The target is a LiaF-related protein from Alteromonadaceae.

Target sequence: MPVILEDRPIEQVKEEVIDILVHNYSHAIISNEAFERRLDNVISATTNQQMMDQIADLDGRPDPDLQKQKEEHFSVNYANEPTEDTETLVNVLGSSDRTGQWTAPKEIRVYTFLGGAKIDFTDARFSSPNTVVKIFSVLGGDNIYVPENVNVVSKAVCVLGSSENAAPSIASRQAPTITIEGVMILSSLEIKVKTKIKEKLMAFANEMKAMFTGDSIR

Starting minibinder sequence: SDDENEEKIEILMKVLMRLQHAQPELMQRLAREEKAGDKKKAKRLRAQIKQMNKLMKRIFRRLIKLLANQ

A model of the two together, with the target as the first chain:
Amino acid sequence: MPVILEDRPIEQVKEEVIDILVHNYSHAIISNEAFERRLDNVISATTNQQMMDQIADLDGRPDPDLQKQKEEHFSVNYANEPTEDTETLVNVLGSSDRTGQWTAPKEIRVYTFLGGAKIDFTDARFSSPNTVVKIFSVLGGDNIYVPENVNVVSKAVCVLGSSENAAPSIASRQAPTITIEGVMILSSLEIKVKTKIKEKLMAFANEMKAMFTGDSIR
Amino acid sequence: SDDENEEKIEILMKVLMRLQHAQPELMQRLAREEKAGDKKKAKRLRAQIKQMNKLMKRIFRRLIKLLANQ
């Protein structure tokens, strides 16, 4: 049964609405003025209903098969994969991080005692379609940042602690998957989508510069 | 206010990405209509591509303005 609209994550609804607006604009279904007006309404919207109202009369690209998304969450088995490509992070009264451009091995093991780890996959290159992060933390705090185009599955067990996964698995079935496993005692784990806005804007500025320079239609 | 601006920046950035990714499809459709000899549809597609480029420039300028206020 479909989830009622107001229970859907607002970021997922926003992405769907933007995709549908651009699709209909690029196919000339709505005018330039209608697109700008509806976009402004989406930007100012505070509820999922307000966003969905902007596409209520439009045909959209269907959402990917939701059953396939559920199967990706449950069908991927990372625990049985042999790992000769393993990286280990050990934090005792300190912290460690993996940020920037790095190649994520098939398995990352994190051992934390009074400290924390920051693992930032937003600029990482993946060596495998499946990456496993095994976390064993005591009195720690770990943060995992993922880009928008990866799937995340969390199987971490928390004892007197918390685990928050704010990174829904809405990427395509061919996108890399990150599985988080392990045991956290008196510890916290936070998994977030992180967009590197400045770096993305520099990339867009370069593309837009090329577009403005070659403004004439060929 | 800063959180609101960051959300607006993210939306505009995603819209620009989607528009840029749609542009090759429009160019392919234009090429097909020119090959088929449908001059009326080709003219409409050229105008649409020109308007899309203008829209992307406006959105980019809005994005830069928001970034200057960060």
């Amino acid at each position: 049964m479909p989830v009622i609209l107001e229970d859907r994550p607002i970021e997922q609804v926003k992405e769907e609405v933007i995709d549908i607006l651009v699709h209909n604009y690029s196919h000339a279904i709505i005018s330039n003025e209608a697109f700008e007006r509806r976009l402004d309404n989406v930007i100012s919207a505070t509820t999922n209903q307000q966003m969905m109202d902007q596409i209520a009369d439009l045909d959209g690209r269907p959402d990917p098969d939701l059953q396939k998304q559920k199967e990706e969450h449950f069908s991927v088995n990372y625990a049985n994969e042999p790992t000769e490509d393993t990286e280990t992070l050990v934090n005792v009264l300190g912290s460690s991080d993996r940020t920037g451009q790095w190649t994520a091995p098939k398995e990352i093991r994190v051992y934390t005692f009074l400290g924390g780890a920051k693992i930032d996959f937003t600029d990482a290159r993946f060596s495998s379609p499946n990456t496993v992060v095994k976390i064993f933390s005591v009195l720690g705090g770990d943060n995992i940042y993922v880009p928008e185009n990866v799937n995340v599955v969390s199987k971490a067990v928390c004892v007197l602690g918390s685990s928050e996964n704010a990174a829904p698995s809405i990427a395509s079935r061919q996108a890399p998957t990150i599985t988080i496993e392990g045991v956290m005692i008196l510890s916290s784990l936070e998994i977030k989508v992180k967009t590197k806005i400045k770096e993305k804007l520099m990339a867009f500025a370069n593309e837009m510069k090329a577009m403005f320079t070659g403004d004439s239609i060929r | 206010s800063d959180d609101e601006n960051e959300e607006k920046i993210e939306i505009l950035m995603k819209v620009l990405m989607r528009l840029q990714h749609a542009q090759p499809e429009l160019m392919q459709r234009l090429a097909r209509e020119e090959k088929a000899g449908d001059k009326k549809k080709a003219k409409r597609l050229r105008a649409q591509i020109k308007q899309m480029n203008k829209l992307m420039k406006r959105i980019f300028r809005r994005l830069i303005k928001l970034l200057a206020n960060q």

All structures and binding outcomes here are predictions from computed models of the complex, not measurements.

## Variant 1: Q20A

Q20A, in the binder's first helix, leaves the score essentially unchanged. The glutamine only grazes target Phe204 and Glu207, while the alanine lies against target Ile185 in a shifted pose. Elsewhere, binder Met17 and Phe60 find new hydrophobic partners as Met13, Lys14 and Lys57 lose some packing. These exchanges may simply cancel, and the starting design remains the baseline.

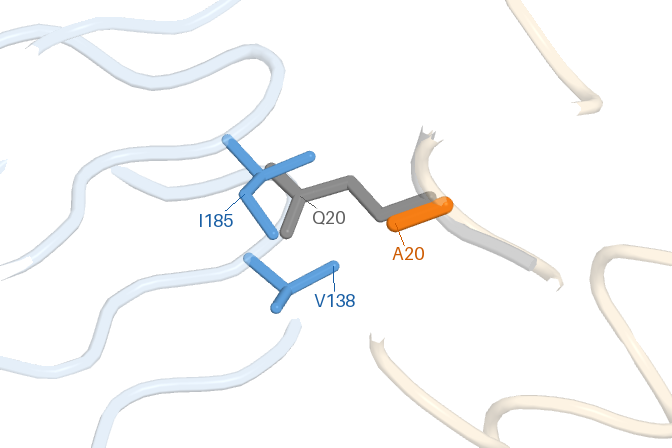
Q20A near target Val138 and Ile185, with the old side chain in gray, the new one in orange and target residues in blue. The close-ups each come from a single predicted structure, whose polar contacts are dashed; the discussion ignores those that don't recur across predictions.

## Variant 2: I11T and L26N

With I11T and L26N together in the first helix, the modelled interface improves. Binder Ile11 rests against target Lys14 and Ile43, which the smaller threonine only brushes. At position 26, a leucine that hardly reaches target Ser26 becomes an asparagine that hydrogen bonds to its backbone. Binder Gln51 also gains contact with target Asn32, while binder Gln48 loses its bond to the Ser26 backbone and binder Lys57 its salt bridge to target Asp215.

An amide suits an exposed backbone group better than a leucine does, so Asn26 is a plausible contributor, but neither mutation is tested alone. Both enter the baseline.

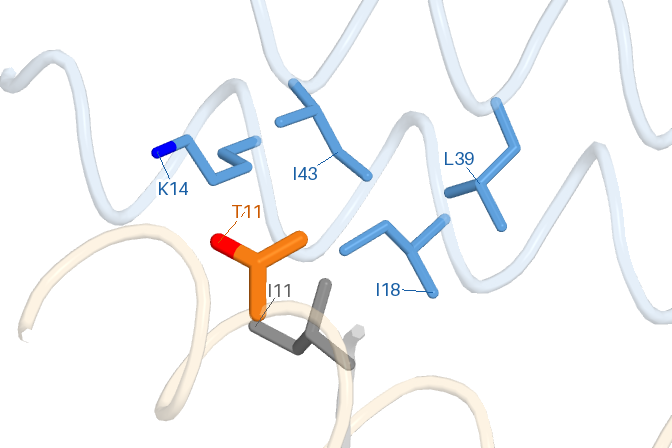
I11T among target Lys14, Ile18, Leu39 and Ile43.

## Variant 3: N53T

N53T, in the second helix, makes no appreciable difference to the modelled interaction. The asparagine has no consistent partner, and the threonine just reaches target Met211. Binder Phe60 and Leu67 pick up contacts with target Leu201 and Ile197, respectively, without evident benefit. Asn53 stays.

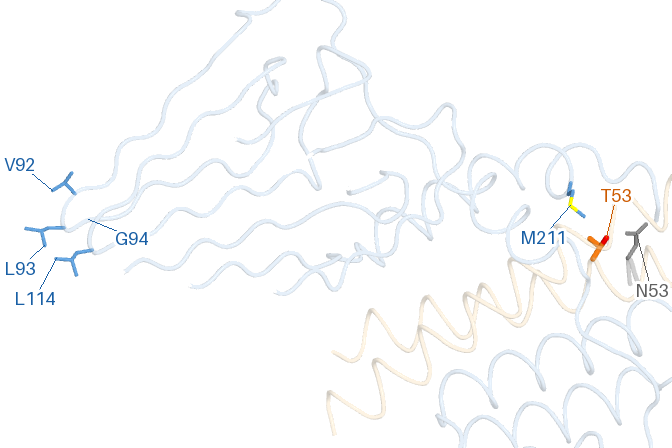
N53T with target Val92, Leu93, Gly94, Leu114 and Met211.

## Variant 4: R61K

The second-helix mutation R61K scores level with the baseline. Neither side chain engages the target steadily, and the positive charge is preserved, so there is probably little for the interface to register. The mutation is not kept.

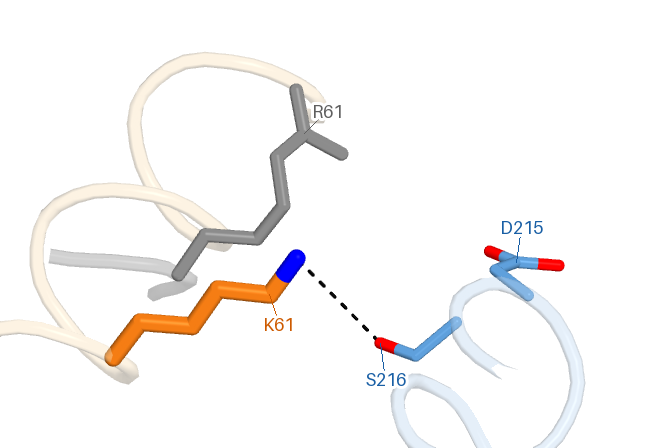
R61K near target Asp215 and Ser216.

## Variant 5: R62A

Trimming the next residue with R62A leaves the modelled interaction about as strong as before. Alanine gives up the salt bridge between binder Arg62 and target Asp40. The bridge from binder Lys14 to target Glu15 also goes, as does the packing of binder Leu12 against target Ile43, while binder Arg29, Asn53 and Phe60 gain contacts. Either the gains compensate or these bridges are worth little, as is common where water competes for the charges. The baseline keeps Arg62.

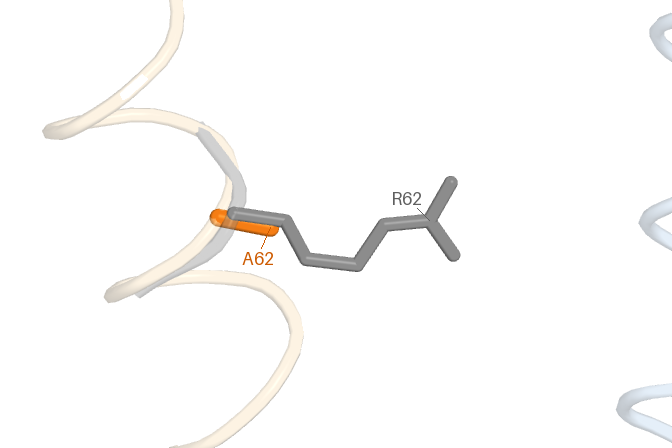
R62A, with no target residue close enough to be drawn.

## Variant 6: F60W

F60W enlarges an aromatic residue in the second helix, and the score holds steady. Phenylalanine contacts target Met208 and Phe212, whereas tryptophan spreads across target Leu201, Phe204, Ala205 and Met208. This hydrophobic patch seems to accept either ring without rewarding the larger one, and Phe60 is retained.

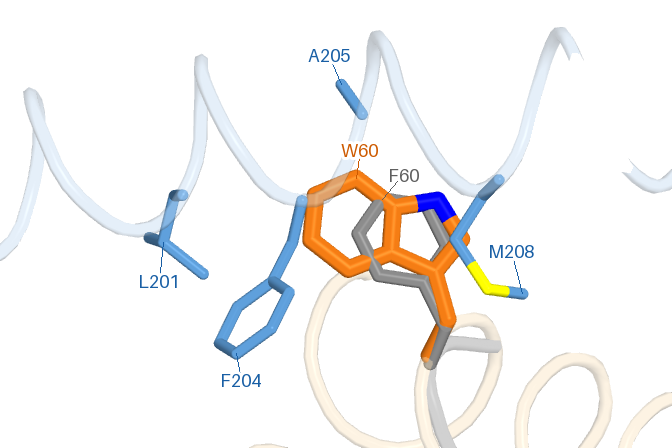
F60W against target Leu201, Phe204, Ala205 and Met208.

## Variant 7: P24E

P24E, in the first helix, makes the modelled interaction stronger. Neither proline nor glutamate has a steady target contact. The pose shifts, with binder Val15 leaving target Phe35 and binder Leu16 and Met17 leaving target Phe204, so the contacts do not explain the gain.

Proline lacks the backbone amide hydrogen that a helix uses for hydrogen bonding, and replacing it may let the helix settle into a more suitable shape. The added charge could also play a part. Glu24 joins Thr11 and Asn26 in the baseline.

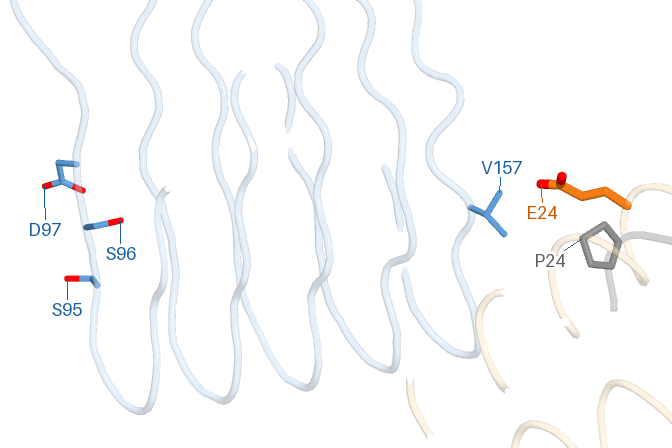
P24E with target Ser95, Ser96, Asp97 and Val157.

## Variant 8: L67V

Near the end of the second helix, L67V is neither superior nor inferior by the score. The pose moves, but neither the baseline's leucine nor the shorter valine holds a target contact, which probably accounts for the indifference. Leu67 remains.

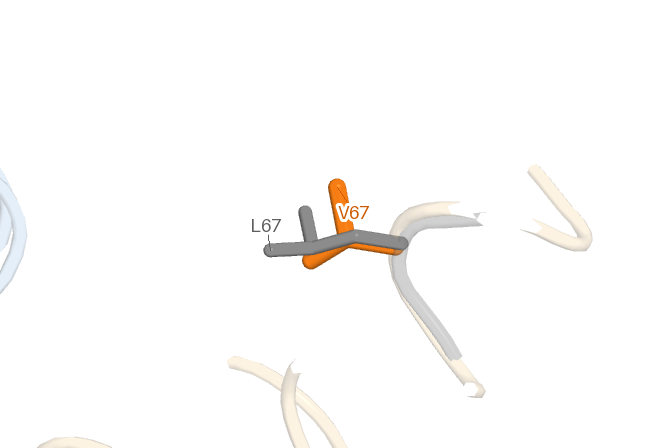
L67V, with no target residue near enough to appear.

## Variant 9: L16M

The modelled interface is no better or worse with L16M. This first-helix leucine has no stable partner in the current baseline, and the more flexible methionine finds none despite a change in pose. The baseline is unchanged.

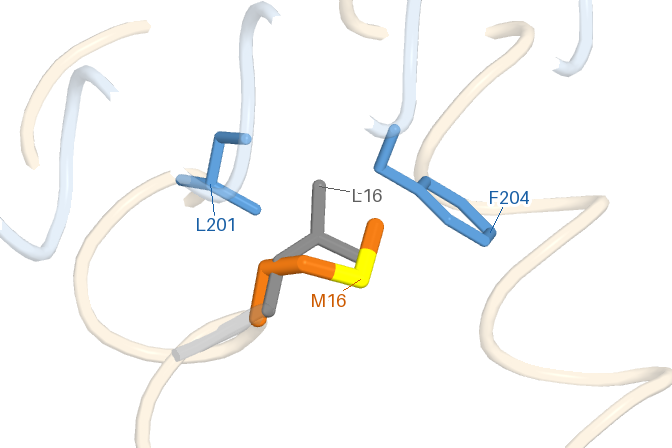
L16M near target Leu201 and Phe204.

## Variant 10: R18D

R18D reverses a charge in the first helix, and the modelled interaction gets weaker. Binder Arg18 lies along target Asp19 and Val22 and forms a salt bridge with that aspartate. In the shifted pose, the new side chain still touches Val22 but brings a negative charge close to Asp19. Exchanging attraction for repulsion is the likely cost, and Arg18 stays.

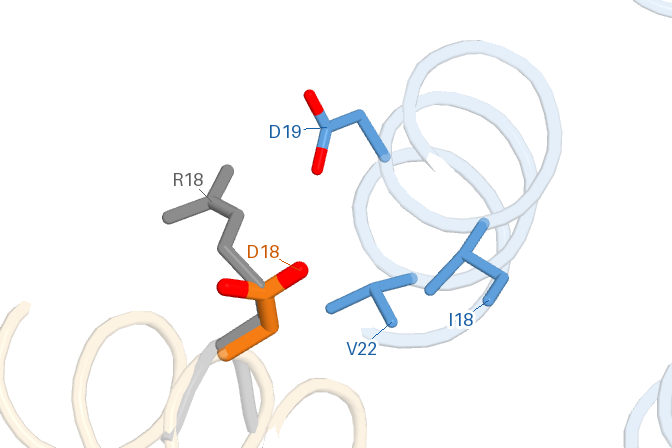
R18D beside target Ile18, Asp19 and Val22.

## Variant 11: R18W and R29M

The first-helix pair R18W and R29M is far inferior by the score. As the binder repositions, Trp18 contacts target Glu15, Ile18, Asp19, Val22 and Lys70, but cannot replace the arginine's salt bridge. Binder Arg29 has a light contact with target His27 that methionine does not maintain.

Covering charged groups with a large neutral ring can strip away their water without offering a countercharge. That would fit R18D in suggesting a preference for positive charge at position 18, although R29M may share the blame. Neither mutation is kept.

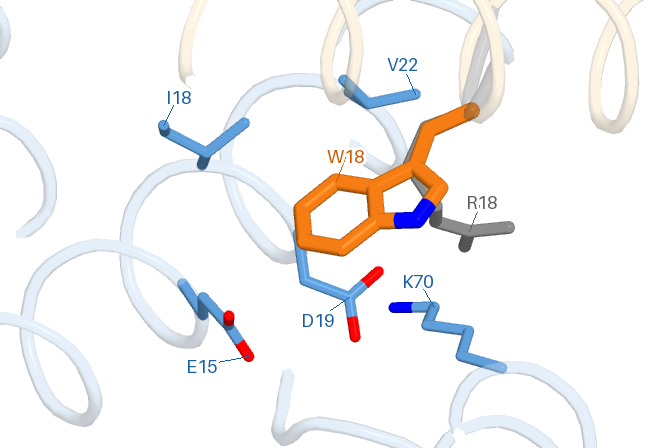
R18W among target Glu15, Ile18, Asp19, Val22 and Lys70.

## Variant 12: K8R

K8R, early in the first helix, has no clear effect on the score. Lysine and arginine both lean on target Ile43, presumably through the aliphatic stem that each carries below its charged tip. The baseline retains Lys8.

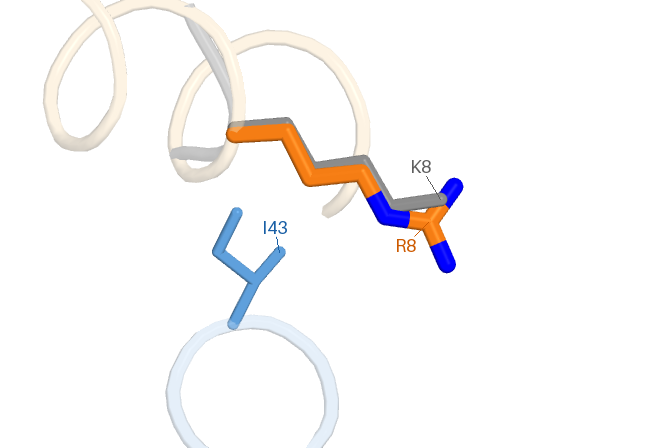
K8R next to target Ile43.

## Variant 13: L19D and K57E

When L19D in the first helix is combined with K57E in the second, the modelled interface deteriorates sharply. In the baseline, binder Leu19 nestles against target Val22 and Tyr25, while binder Lys57 has no lasting contact. The variant cannot be placed reliably on the target, so its contacts are unknown. A carboxylate facing a hydrophobic patch is the more obvious liability, but the charge reversal at position 57 cannot be excluded. Both mutations are dropped.

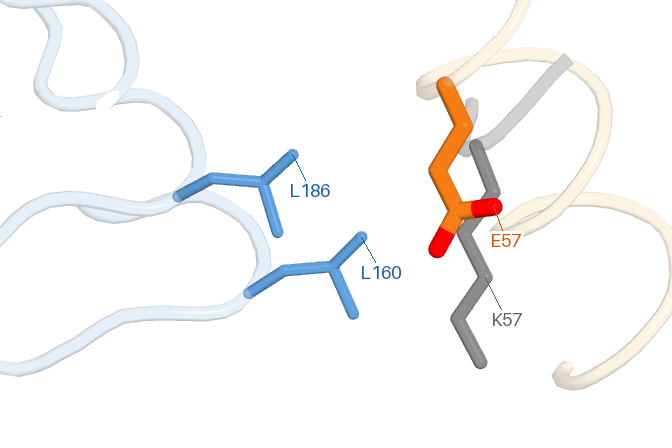
K57E with target Leu160 and Leu186.

## Variant 14: L12E and L19S

L12E and L19S replace two first-helix leucines with polar residues, and the modelled interaction becomes much weaker. Binder Leu12 only skims target Ile43 in the baseline, whereas Leu19 sits against target Val22 and Tyr25. No dependable pose emerges for the variant. Serine is probably too small and polar to stand in for Leu19, though Glu12 might also disturb the interface or the binder's own fold. Both leucines stay.

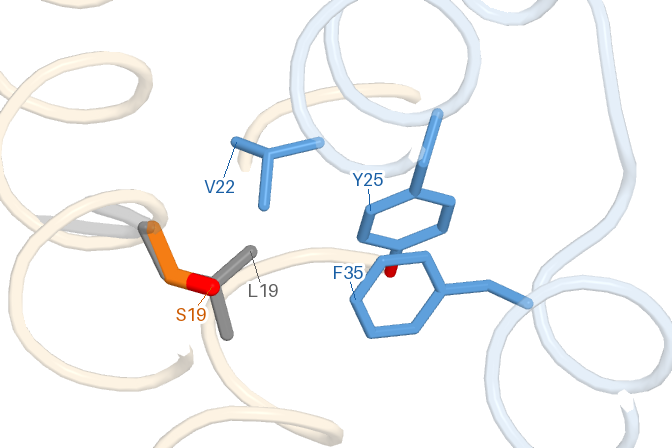
L19S with target Val22, Tyr25 and Phe35.

## Variant 15: A22R

By the score, the first-helix mutation A22R is greatly inferior to the baseline. The alanine makes only glancing contact with target Val22 and Ser26. Arginine presses against both, reaches target His23 and forms a salt bridge with target Asp19. The pose shifts, and binder Thr11 and Val15 gain packing against target Ile43 and Phe35, respectively.

These apparently favorable contacts do not explain the loss. One possibility is that a small residue here lets the helix approach closely, while a long one forces a poorer fit overall. Ala22 is retained.

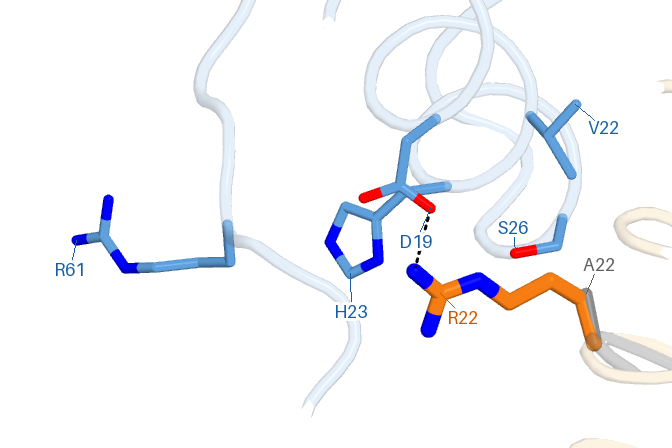
A22R among target Asp19, Val22, His23, Ser26 and Arg61.

## Variant 16: L19V and Q48Y

Pairing L19V with the second-helix mutation Q48Y weakens the modelled interaction severely. In the baseline, binder Leu19 covers target Val22 and Tyr25, while binder Gln48 hydrogen bonds to the backbone of that tyrosine and touches target Ala28. The variant's placement is too uncertain to assign contacts.

Valine is hydrophobic but shorter than leucine and less comfortable in a helix, and tyrosine is unlikely to reproduce glutamine's bonding geometry. Either or both could undermine the fit around target Tyr25. Neither is carried forward.

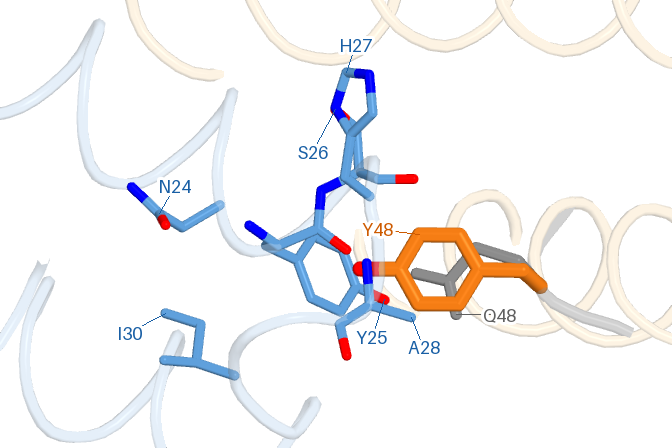
Q48Y with target Asn24, Tyr25, Ser26, His27, Ala28 and Ile30.

## Variant 17: K14L

K14L, in the first helix, is superior by the score. Binder Lys14 forms a salt bridge with target Glu15, while leucine lies against both Glu15 and target Ile18. The pose adjusts, and binder Arg18 gains contact with target Leu66. Nonpolar packing beside Ile18 seems to be worth more here than the charge pair, although the repositioning may contribute too. Leu14 enters the baseline.

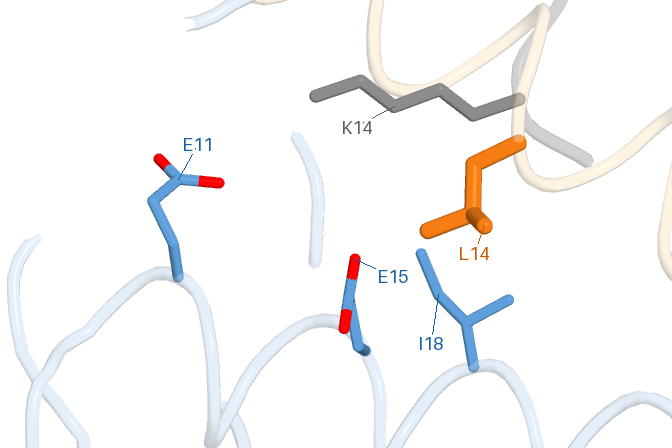
K14L beside target Glu11, Glu15 and Ile18.

## Variant 18: Q51K

With Q51K in the second helix, the modelled interaction stays about the same. The glutamine rests against target Asn32, whereas the lysine variant shifts and makes a backbone hydrogen bond between position 51 and target Tyr25. This looks like an even trade, and Gln51 remains.

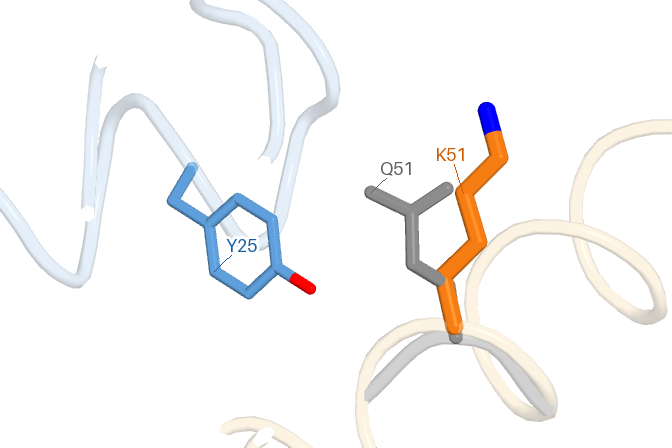
Q51K near target Tyr25.

## The resulting design

The best design overall carries I11T, K14L, P24E and L26N. It is far superior to the starting design by the score, and its interface is predicted with confidence.

Final sequence: SDDENEEKIETLMLVLMRLQHAQEENMQRLAREEKAGDKKKAKRLRAQIKQMNKLMKRIFRRLIKLLANQ

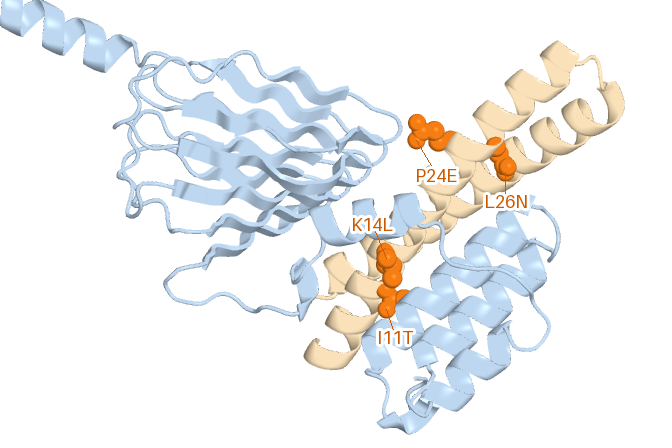
The whole final complex, with the target in pale blue, the binder in pale orange and side chains that differ from the start as orange spheres.

## What this target wants

The predictions favor a first helix that lays hydrophobic side chains along the target's helical surface. Binder Leu14 meets target Glu15 and Ile18, binder Val15 meets target Ile18 and Leu39, and binder Leu19 meets target Val22 and Tyr25. The benefit of Leu14 is shown by a single mutation, while the case for Leu19 rests on three paired changes that all fare very poorly. From the second helix, binder Met52 and Leu55 also contact target Tyr25, though neither is varied.

Around this core, the models favor arginine at binder position 18, opposite target Asp19, and a small residue at 22. The best design also has amides at 26 and 48 that bond to the target backbone at Ser26 and Tyr25, although their separate contributions are untested. Glutamate is preferred to proline at binder position 24, even without a direct contact.

The predictions argue against an acid at binder position 18, and probably a bulky aromatic there too, against arginine at 22, and most likely against a shorter or polar residue at 19. The substitutions tried at binder positions 8, 16, 20, 51, 53, 60, 61, 62 and 67 make little difference. Extra contacts alone are a poor guide to predicted affinity, since Trp60 adds them to no effect and Arg22 adds them in a far inferior design.